Designing an antibody Fv against SarZ

The target is the HTH-type transcriptional regulator SarZ: MKELLYLKDRQLKDLIEKLFISYRETFADSKKILDKYSIGLAHQKVIHLLSMYEGISISNLLKKLKVTKQSLNRVLKDLIKLDIIFFKKDDQDTRVKHIFLNEKGKKIFNEIFEKQKKRIYNALLDSSSDEVINFDKVLKKIING

The starting antibody Fv, with each chain numbered sequentially: VH: QVQLQESGPGLVKPSETLSLTCTVSGFSIDDDQWHWVRQAPGKGLEWLGVIFPFEDTYYNTPFTSRLTISVDTSKNQFSLKLSSVTAADTAVYYCARLGSNSFDHWGQGTLVTVSS VL: EIVLTQSPDFQSVTPKEKVTITCRASQSVSYFLHWYQQKPDQSPKLLIKHASKLESGIPSRFSGSGSGTDFTLTINSLEAEDAATYYCQQSEEMPRTFGQGTKLEIK

Predicted complex (target, then binder):
């Protein structure tokens, strides 16, 4: 059985490095926006997920973030004081709260996204369709692994 | 429909505590920010403070030592206490809901007079 | 804190005329500036949110414009029921602040 060059320890270590560097660079692009609003990376992650999953419950947001309830509650408290989010109790089960970005939250997300978009857009534009499709497939396998 | 209604004594003696309650119907008090705003006779609107979900508060600077805002979720009410009142605290007091960055619902207002 | 200064303080106006009220912020509030109408013996009513977005149920003769520090409320073809005091209010930061108000009266 031949082992592919991508499965050697050296190449796996290189891939792991590329993952954390790409994360660092992508999230560094928004630093000025975060500083402007006095928020950090944890707040940015919540804002991003709320933009993708409008009205997500607190329990489902916990599942996606994989953080403690105490840690998430601290971030949510900061975001509501900054007037970035609001809650709405579920119509059927009042113990369930849904979380939304308000207009200020949507504005802040768009500012952040426009900074991050440039790097991602340029990388994908310079790639073939097959490269983008296969990158997405491999990335999904790494996430679900 | 969301409705807010202020209630409490219309007359308070100087140096005593002004106490008001806002009863909310048509919406859960746990879900939003709840504010108090007042208006002295013939004057403009003055923001007093807010209670957030998680029961944190923020008070306007002149009131930080005298103002308490609290919530009673079982009655769907939030309250204002202003201690050591003077004639300068005579005003119409409004409760208000903050919705998407603006005050979209207001109570009818209640006049509180501070007089001997 | 952010101080909001309205102009004019008072204006006597004729029905059907165009009325312009300004609000100037002491520092940028982006577009987080809102306008309220208060008729005598009534609570304030939201007219315009986020500088230019008309609140549901408000007549189209009302409009708002501006961003940053300079904002304008416009009433095209004033009606008698528009006699009221108008307030701007910012939600960029705590504490929330209101302008001093602009009173409109009908001639």

Every structure and outcome here is a computer prediction, and none is a laboratory measurement.

1. What happens if the heavy chain (H:) and light chain (L:) change together, H:Asp30 to Ile and L:Ser91 to Gly? Result: the pair is expected to hurt binding. It removes a charge from CDR-H1 and a hydroxyl from CDR-L3, but neither this variant nor the start can be placed reliably on SarZ, so contacts offer no explanation. The start remains the incumbent, the best design so far.

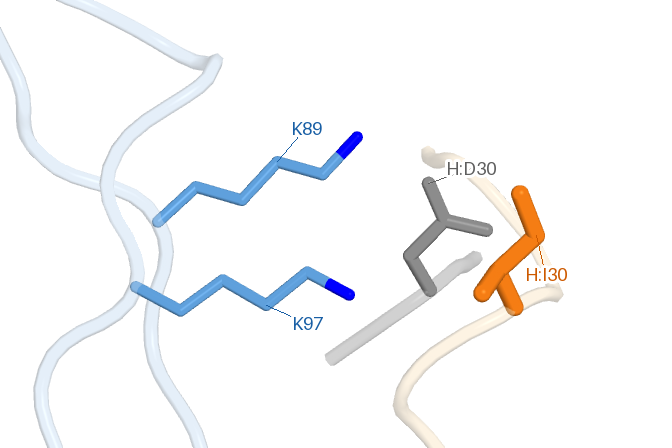
H:Asp30 to Ile, with the old side chain in gray, the new one in orange, and SarZ Lys89 and Lys97 in blue. These views use one predicted model apiece and draw its polar contacts as dashes; the description keeps to bonds found in a majority of the models.

2. How does L:Arg96 to Tyr fare? Result: this mutation is also expected to hurt. A neutral aromatic ring replaces a positive charge in CDR-L3, but the binding geometry is uncertain before and after, leaving the cause open.

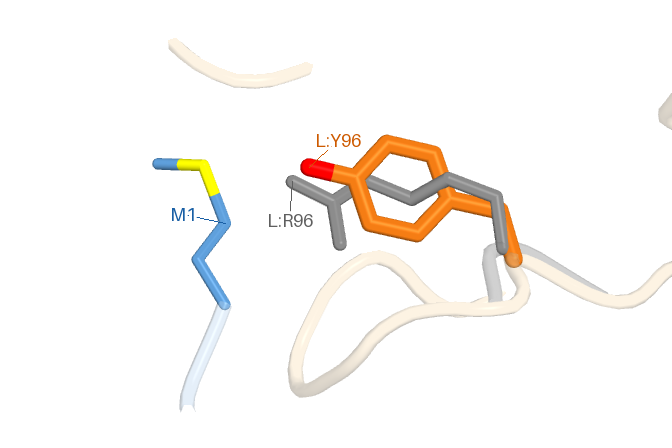
L:Arg96 to Tyr with SarZ Met1, the old binder overlaid on the new pose.

3. What about H:Phe54 to Asn, in CDR-H2? Result: trading the hydrophobic ring for a small amide is likely to hurt. There is still no dependable interface to interpret, and the start stays in place.

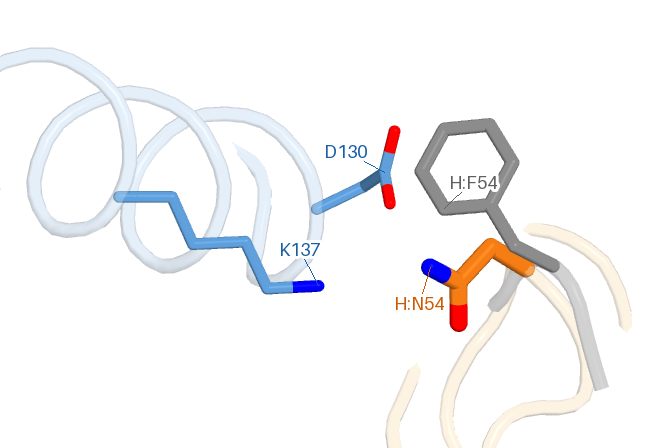
H:Phe54 to Asn with SarZ Asp130 and Lys137, the old binder overlaid on the new pose.

4. What comes of pairing H:Gly99 to Phe with H:Ser100 to Asp in CDR-H3? Result: together they are expected to help greatly, and this variant becomes the incumbent. The antibody now takes a well-defined position, with H:Phe99 against SarZ Phe86 and H:Asp100 hydrogen bonded to the backbone of SarZ Glu103. An aromatic contact beside a directional polar bond plausibly anchors the loop, though the gain cannot be divided between the mutations.

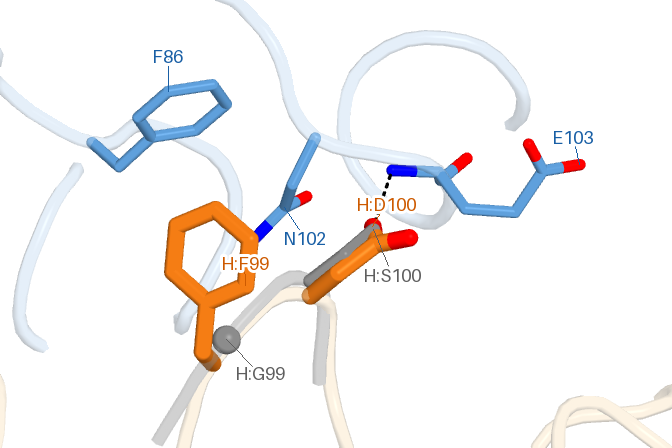
H:Gly99 to Phe and H:Ser100 to Asp, with SarZ Phe86, Asn102 and Glu103.

5. Next along that loop, what does H:Asn101 to Ser do? Result: it is expected to hurt. Asparagine hydrogen bonds to the side chain of SarZ Asp83 and to the target backbone at Asp83 and Lys104. Serine keeps only the side-chain bond, probably because it is too short to bridge the site. Elsewhere, H:Asp100 gains contact with SarZ Asn102 and L:Arg96 is no longer close to the like-charged SarZ Lys104, but L:Tyr31 loses its hydrogen bond to SarZ Glu103.

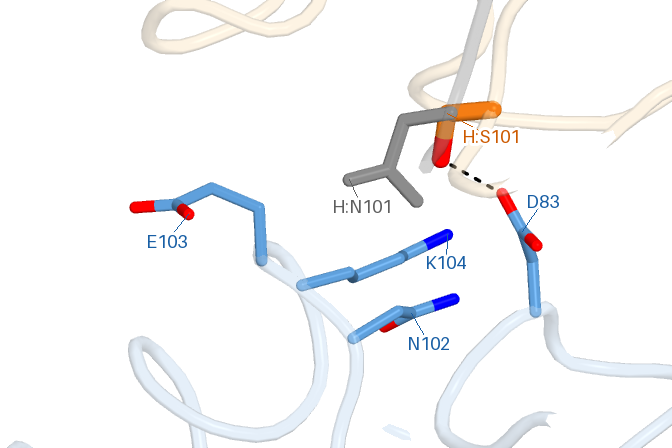
H:Asn101 to Ser, with SarZ Asp83, Asn102, Glu103 and Lys104.

6. How do H:Asp56 to Thr and L:Ser91 to Asp perform together? Result: the combination is expected to hurt badly. In the incumbent, H:Asp56 of CDR-H2 forms a salt bridge with SarZ Lys81, and the backbone of L:Ser91 hydrogen bonds to SarZ Lys104. The variant has no trustworthy placement on the target, and either mutation or both could be responsible.

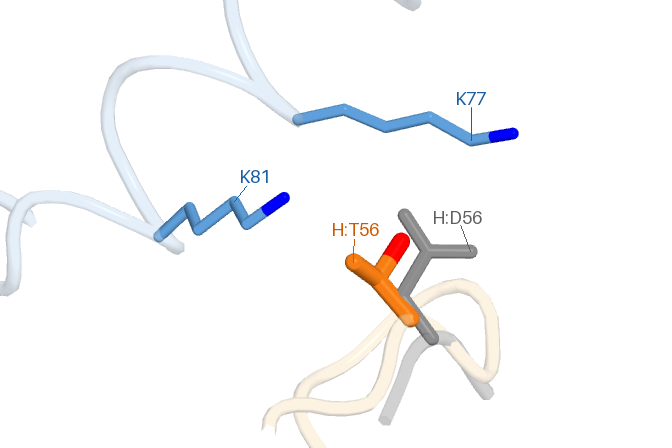
H:Asp56 to Thr, with SarZ Lys77 and Lys81.

7. What does L:Arg96 to Tyr do in the current incumbent? Result: it is expected to make little difference, so arginine stays. Arginine forms a salt bridge with SarZ Asp83 but also sits near the positive SarZ Lys104, whereas tyrosine only grazes Asp83. The lost attraction and the relieved repulsion may roughly cancel.

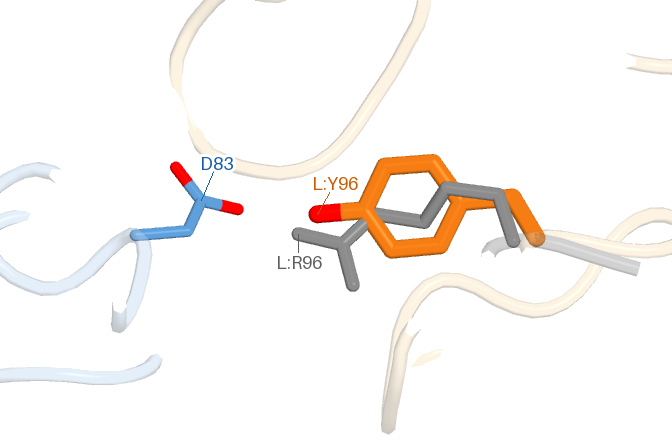
L:Arg96 to Tyr, with SarZ Asp83.

8. Back in CDR-H2, what follows from H:Phe52 to Asn? Result: this is expected to help, and it joins the incumbent. Phenylalanine rests on SarZ Ile80 and Lys81, while asparagine touches only Ile80. Around it, H:Gln33 now meets SarZ Ile80 and H:Tyr58 meets SarZ Lys81, although H:Asp56 loses its contact and salt bridge with that lysine. The smaller side chain may let its neighbors settle against this target helix.

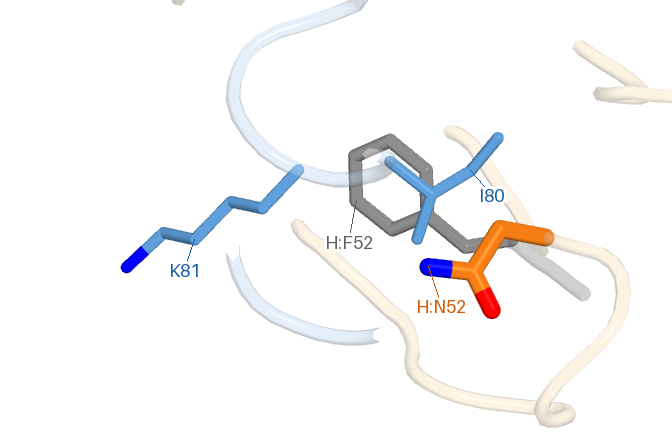
H:Phe52 to Asn, with SarZ Ile80 and Lys81.

9. What is the effect of H:Phe54 to Tyr? Result: the added hydroxyl is predicted to hurt severely. Phenylalanine nestles among SarZ Asn73, Leu76, Lys77, Ile80 and Phe87, a largely hydrophobic patch where a helix meets a strand. With tyrosine, the antibody's position becomes uncertain. The patch may lack room or a bonding partner for the hydroxyl.

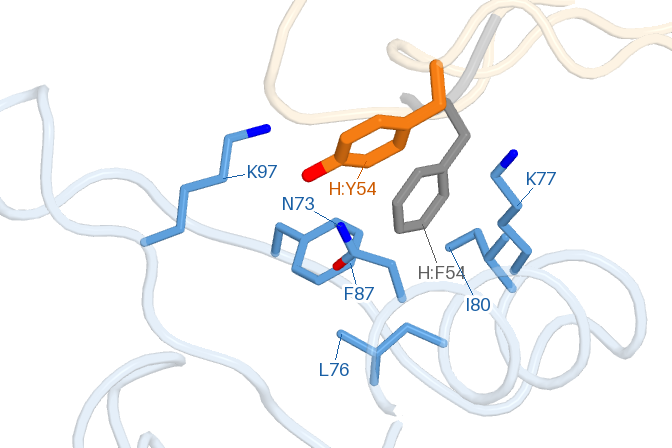
H:Phe54 to Tyr overlaid on the earlier design's pose, with SarZ Asn73, Leu76, Lys77, Ile80, Phe87 and Lys97.

10. In CDR-L3, how does L:Glu92 to Tyr turn out? Result: it is expected to hurt. Both residues hydrogen bond to SarZ Lys104 through their backbone, while over in the heavy chain H:Gln33 loses contact with SarZ Ile80. Removing a negative charge near a lysine could contribute, but the local contacts do not settle the matter.

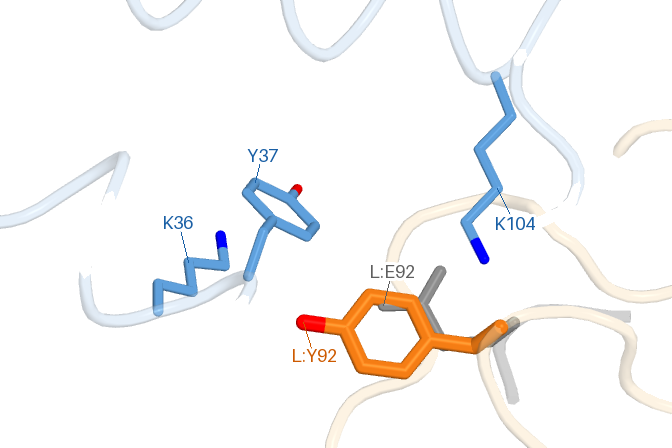
L:Glu92 to Tyr, with SarZ Lys36, Tyr37 and Lys104.

11. With H:Asn52 in place, what does L:Arg96 to Tyr do? Result: this time it is expected to help, and the incumbent takes it on. As in variant 7, the salt bridge to SarZ Asp83 and the repulsion from SarZ Lys104 give way to a glancing touch on Asp83. The two backgrounds differ only at H:52, which may tip the balance, though these contacts do not show how.

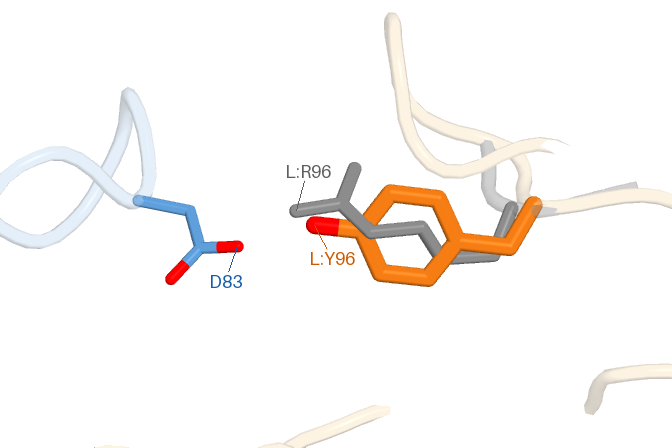
L:Arg96 to Tyr, shown beside SarZ Asp83.

12. What about L:Ser30 to Lys, in CDR-L1? Result: the prediction is that it hurts. Serine just brushes SarZ Lys107. Lysine reaches SarZ Tyr37 but brings its charge close to SarZ Lys36, and L:Phe32 loses contact with SarZ Glu103. These costs probably outweigh the new contact.

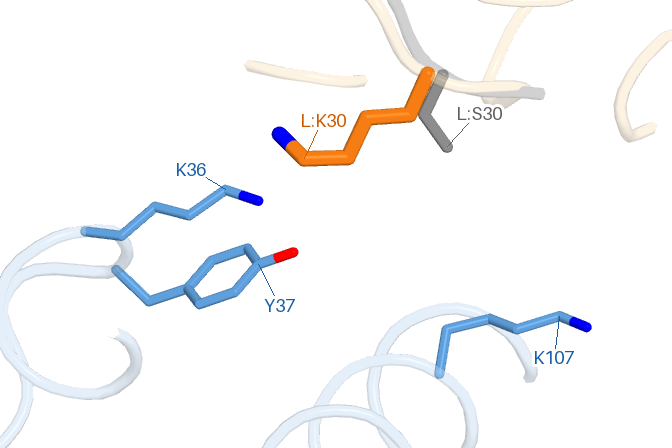
L:Ser30 to Lys, with SarZ Lys36, Tyr37 and Lys107.

13. How does H:Asn101 to Gly compare with the incumbent? Result: removing the side chain is expected to hurt. Asparagine's network with SarZ Asp83 and Lys104 shrinks to a bond from the glycine backbone to Asp83. H:Asp100 gains contact with SarZ Asn102 but ends up near the negative Asp83 and Glu103 of the target, and H:Pro53 comes away from SarZ Ile80. As with serine, the missing amide bridge is a likely cause.

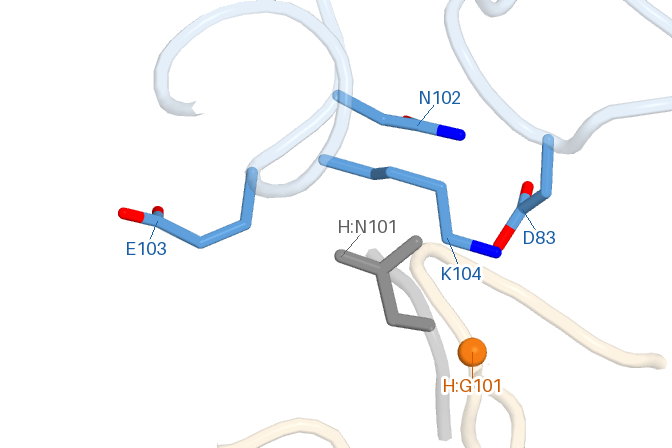
H:Asn101 to Gly, with SarZ Asp83, Asn102, Glu103 and Lys104.

14. What does H:Pro53 to Leu bring? Result: it is likely to hurt binding. Both residues lie against SarZ Ile80 and Phe87, so the contacts do not explain the difference. Proline's rigidity may support the shape of CDR-H2.

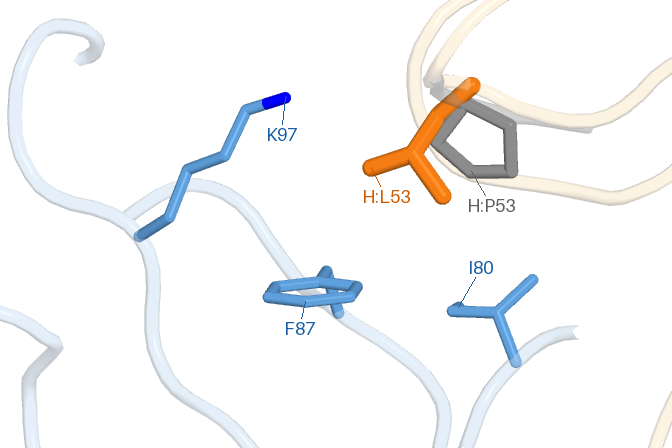
H:Pro53 to Leu, with SarZ Ile80, Phe87 and Lys97.

15. What happens with H:Phe54 to Glu? Result: it is expected to hurt a great deal. Glutamate keeps contact with SarZ Lys77 but gives up the target's Leu76, Ile80 and Phe87. Together with the tyrosine and asparagine variants, this suggests that the position needs a nonpolar side chain, despite the nearby lysine.

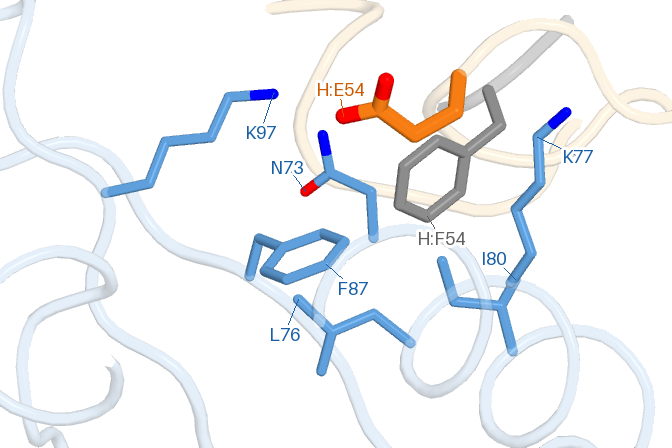
H:Phe54 to Glu, with SarZ Asn73, Leu76, Lys77, Ile80, Phe87 and Lys97.

16. How does H:Asp100 to Lys fare? Result: reversing the charge is predicted to hurt heavily, so aspartate stays. Lysine leans on SarZ Phe86, but the hydrogen bond to the backbone of SarZ Glu103 disappears. The site seems to call for a short hydrogen bond acceptor, a role lysine's side chain cannot fill.

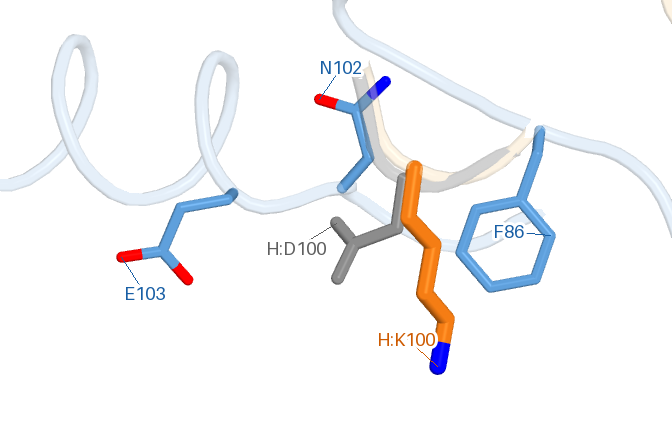
H:Asp100 to Lys, with SarZ Phe86, Asn102 and Glu103.

The best design overall is variant 11, which carries H:Phe52 to Asn, H:Gly99 to Phe, H:Ser100 to Asp and L:Arg96 to Tyr. Its interface is modeled with confidence, and it is predicted to bind far better than the start.

Its sequence is: VH: QVQLQESGPGLVKPSETLSLTCTVSGFSIDDDQWHWVRQAPGKGLEWLGVINPFEDTYYNTPFTSRLTISVDTSKNQFSLKLSSVTAADTAVYYCARLFDNSFDHWGQGTLVTVSS VL: EIVLTQSPDFQSVTPKEKVTITCRASQSVSYFLHWYQQKPDQSPKLLIKHASKLESGIPSRFSGSGSGTDFTLTINSLEAEDAATYYCQQSEEMPYTFGQGTKLEIK

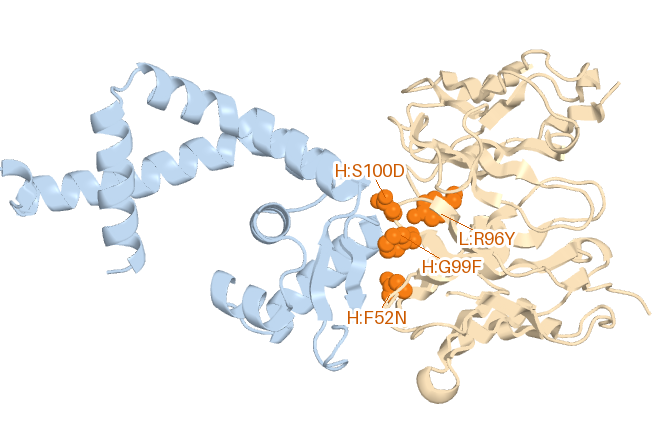
The final complex, with SarZ in pale blue, the antibody in pale orange and the side chains that differ from the start as orange spheres.

What does SarZ want from a binder? The predictions favor nonpolar side chains on its hydrophobic surface: H:Phe54 against the target's Leu76, Lys77, Ile80 and Phe87, with H:Pro53 alongside, and H:Phe99 on SarZ Phe86. At H:52, the smaller asparagine is preferred to phenylalanine.

They also favor short polar side chains that reach the target's backbone, with H:Asp100 bonding to SarZ Glu103 and H:Asn101 bridging SarZ Asp83 and Lys104. Around this core, the acidic H:Asp30 and H:Asp31 pair with SarZ Lys89 and Lys97, respectively. The rings of L:Tyr31 and L:Phe32 cover the target helix bearing Glu103 and Lys107, and the backbones of L:Ser91 and L:Glu92 hold SarZ Lys104. Most of these outer contacts are not tested individually.

The predictions disfavor a hydroxyl or charge at H:54, lysine at H:100 or L:30, a shortened H:101, leucine at H:53 and tyrosine at L:92. At L:96, they favor tyrosine over arginine only once the three heavy-chain mutations are in place, so that choice has to be judged together with the rest of the interface.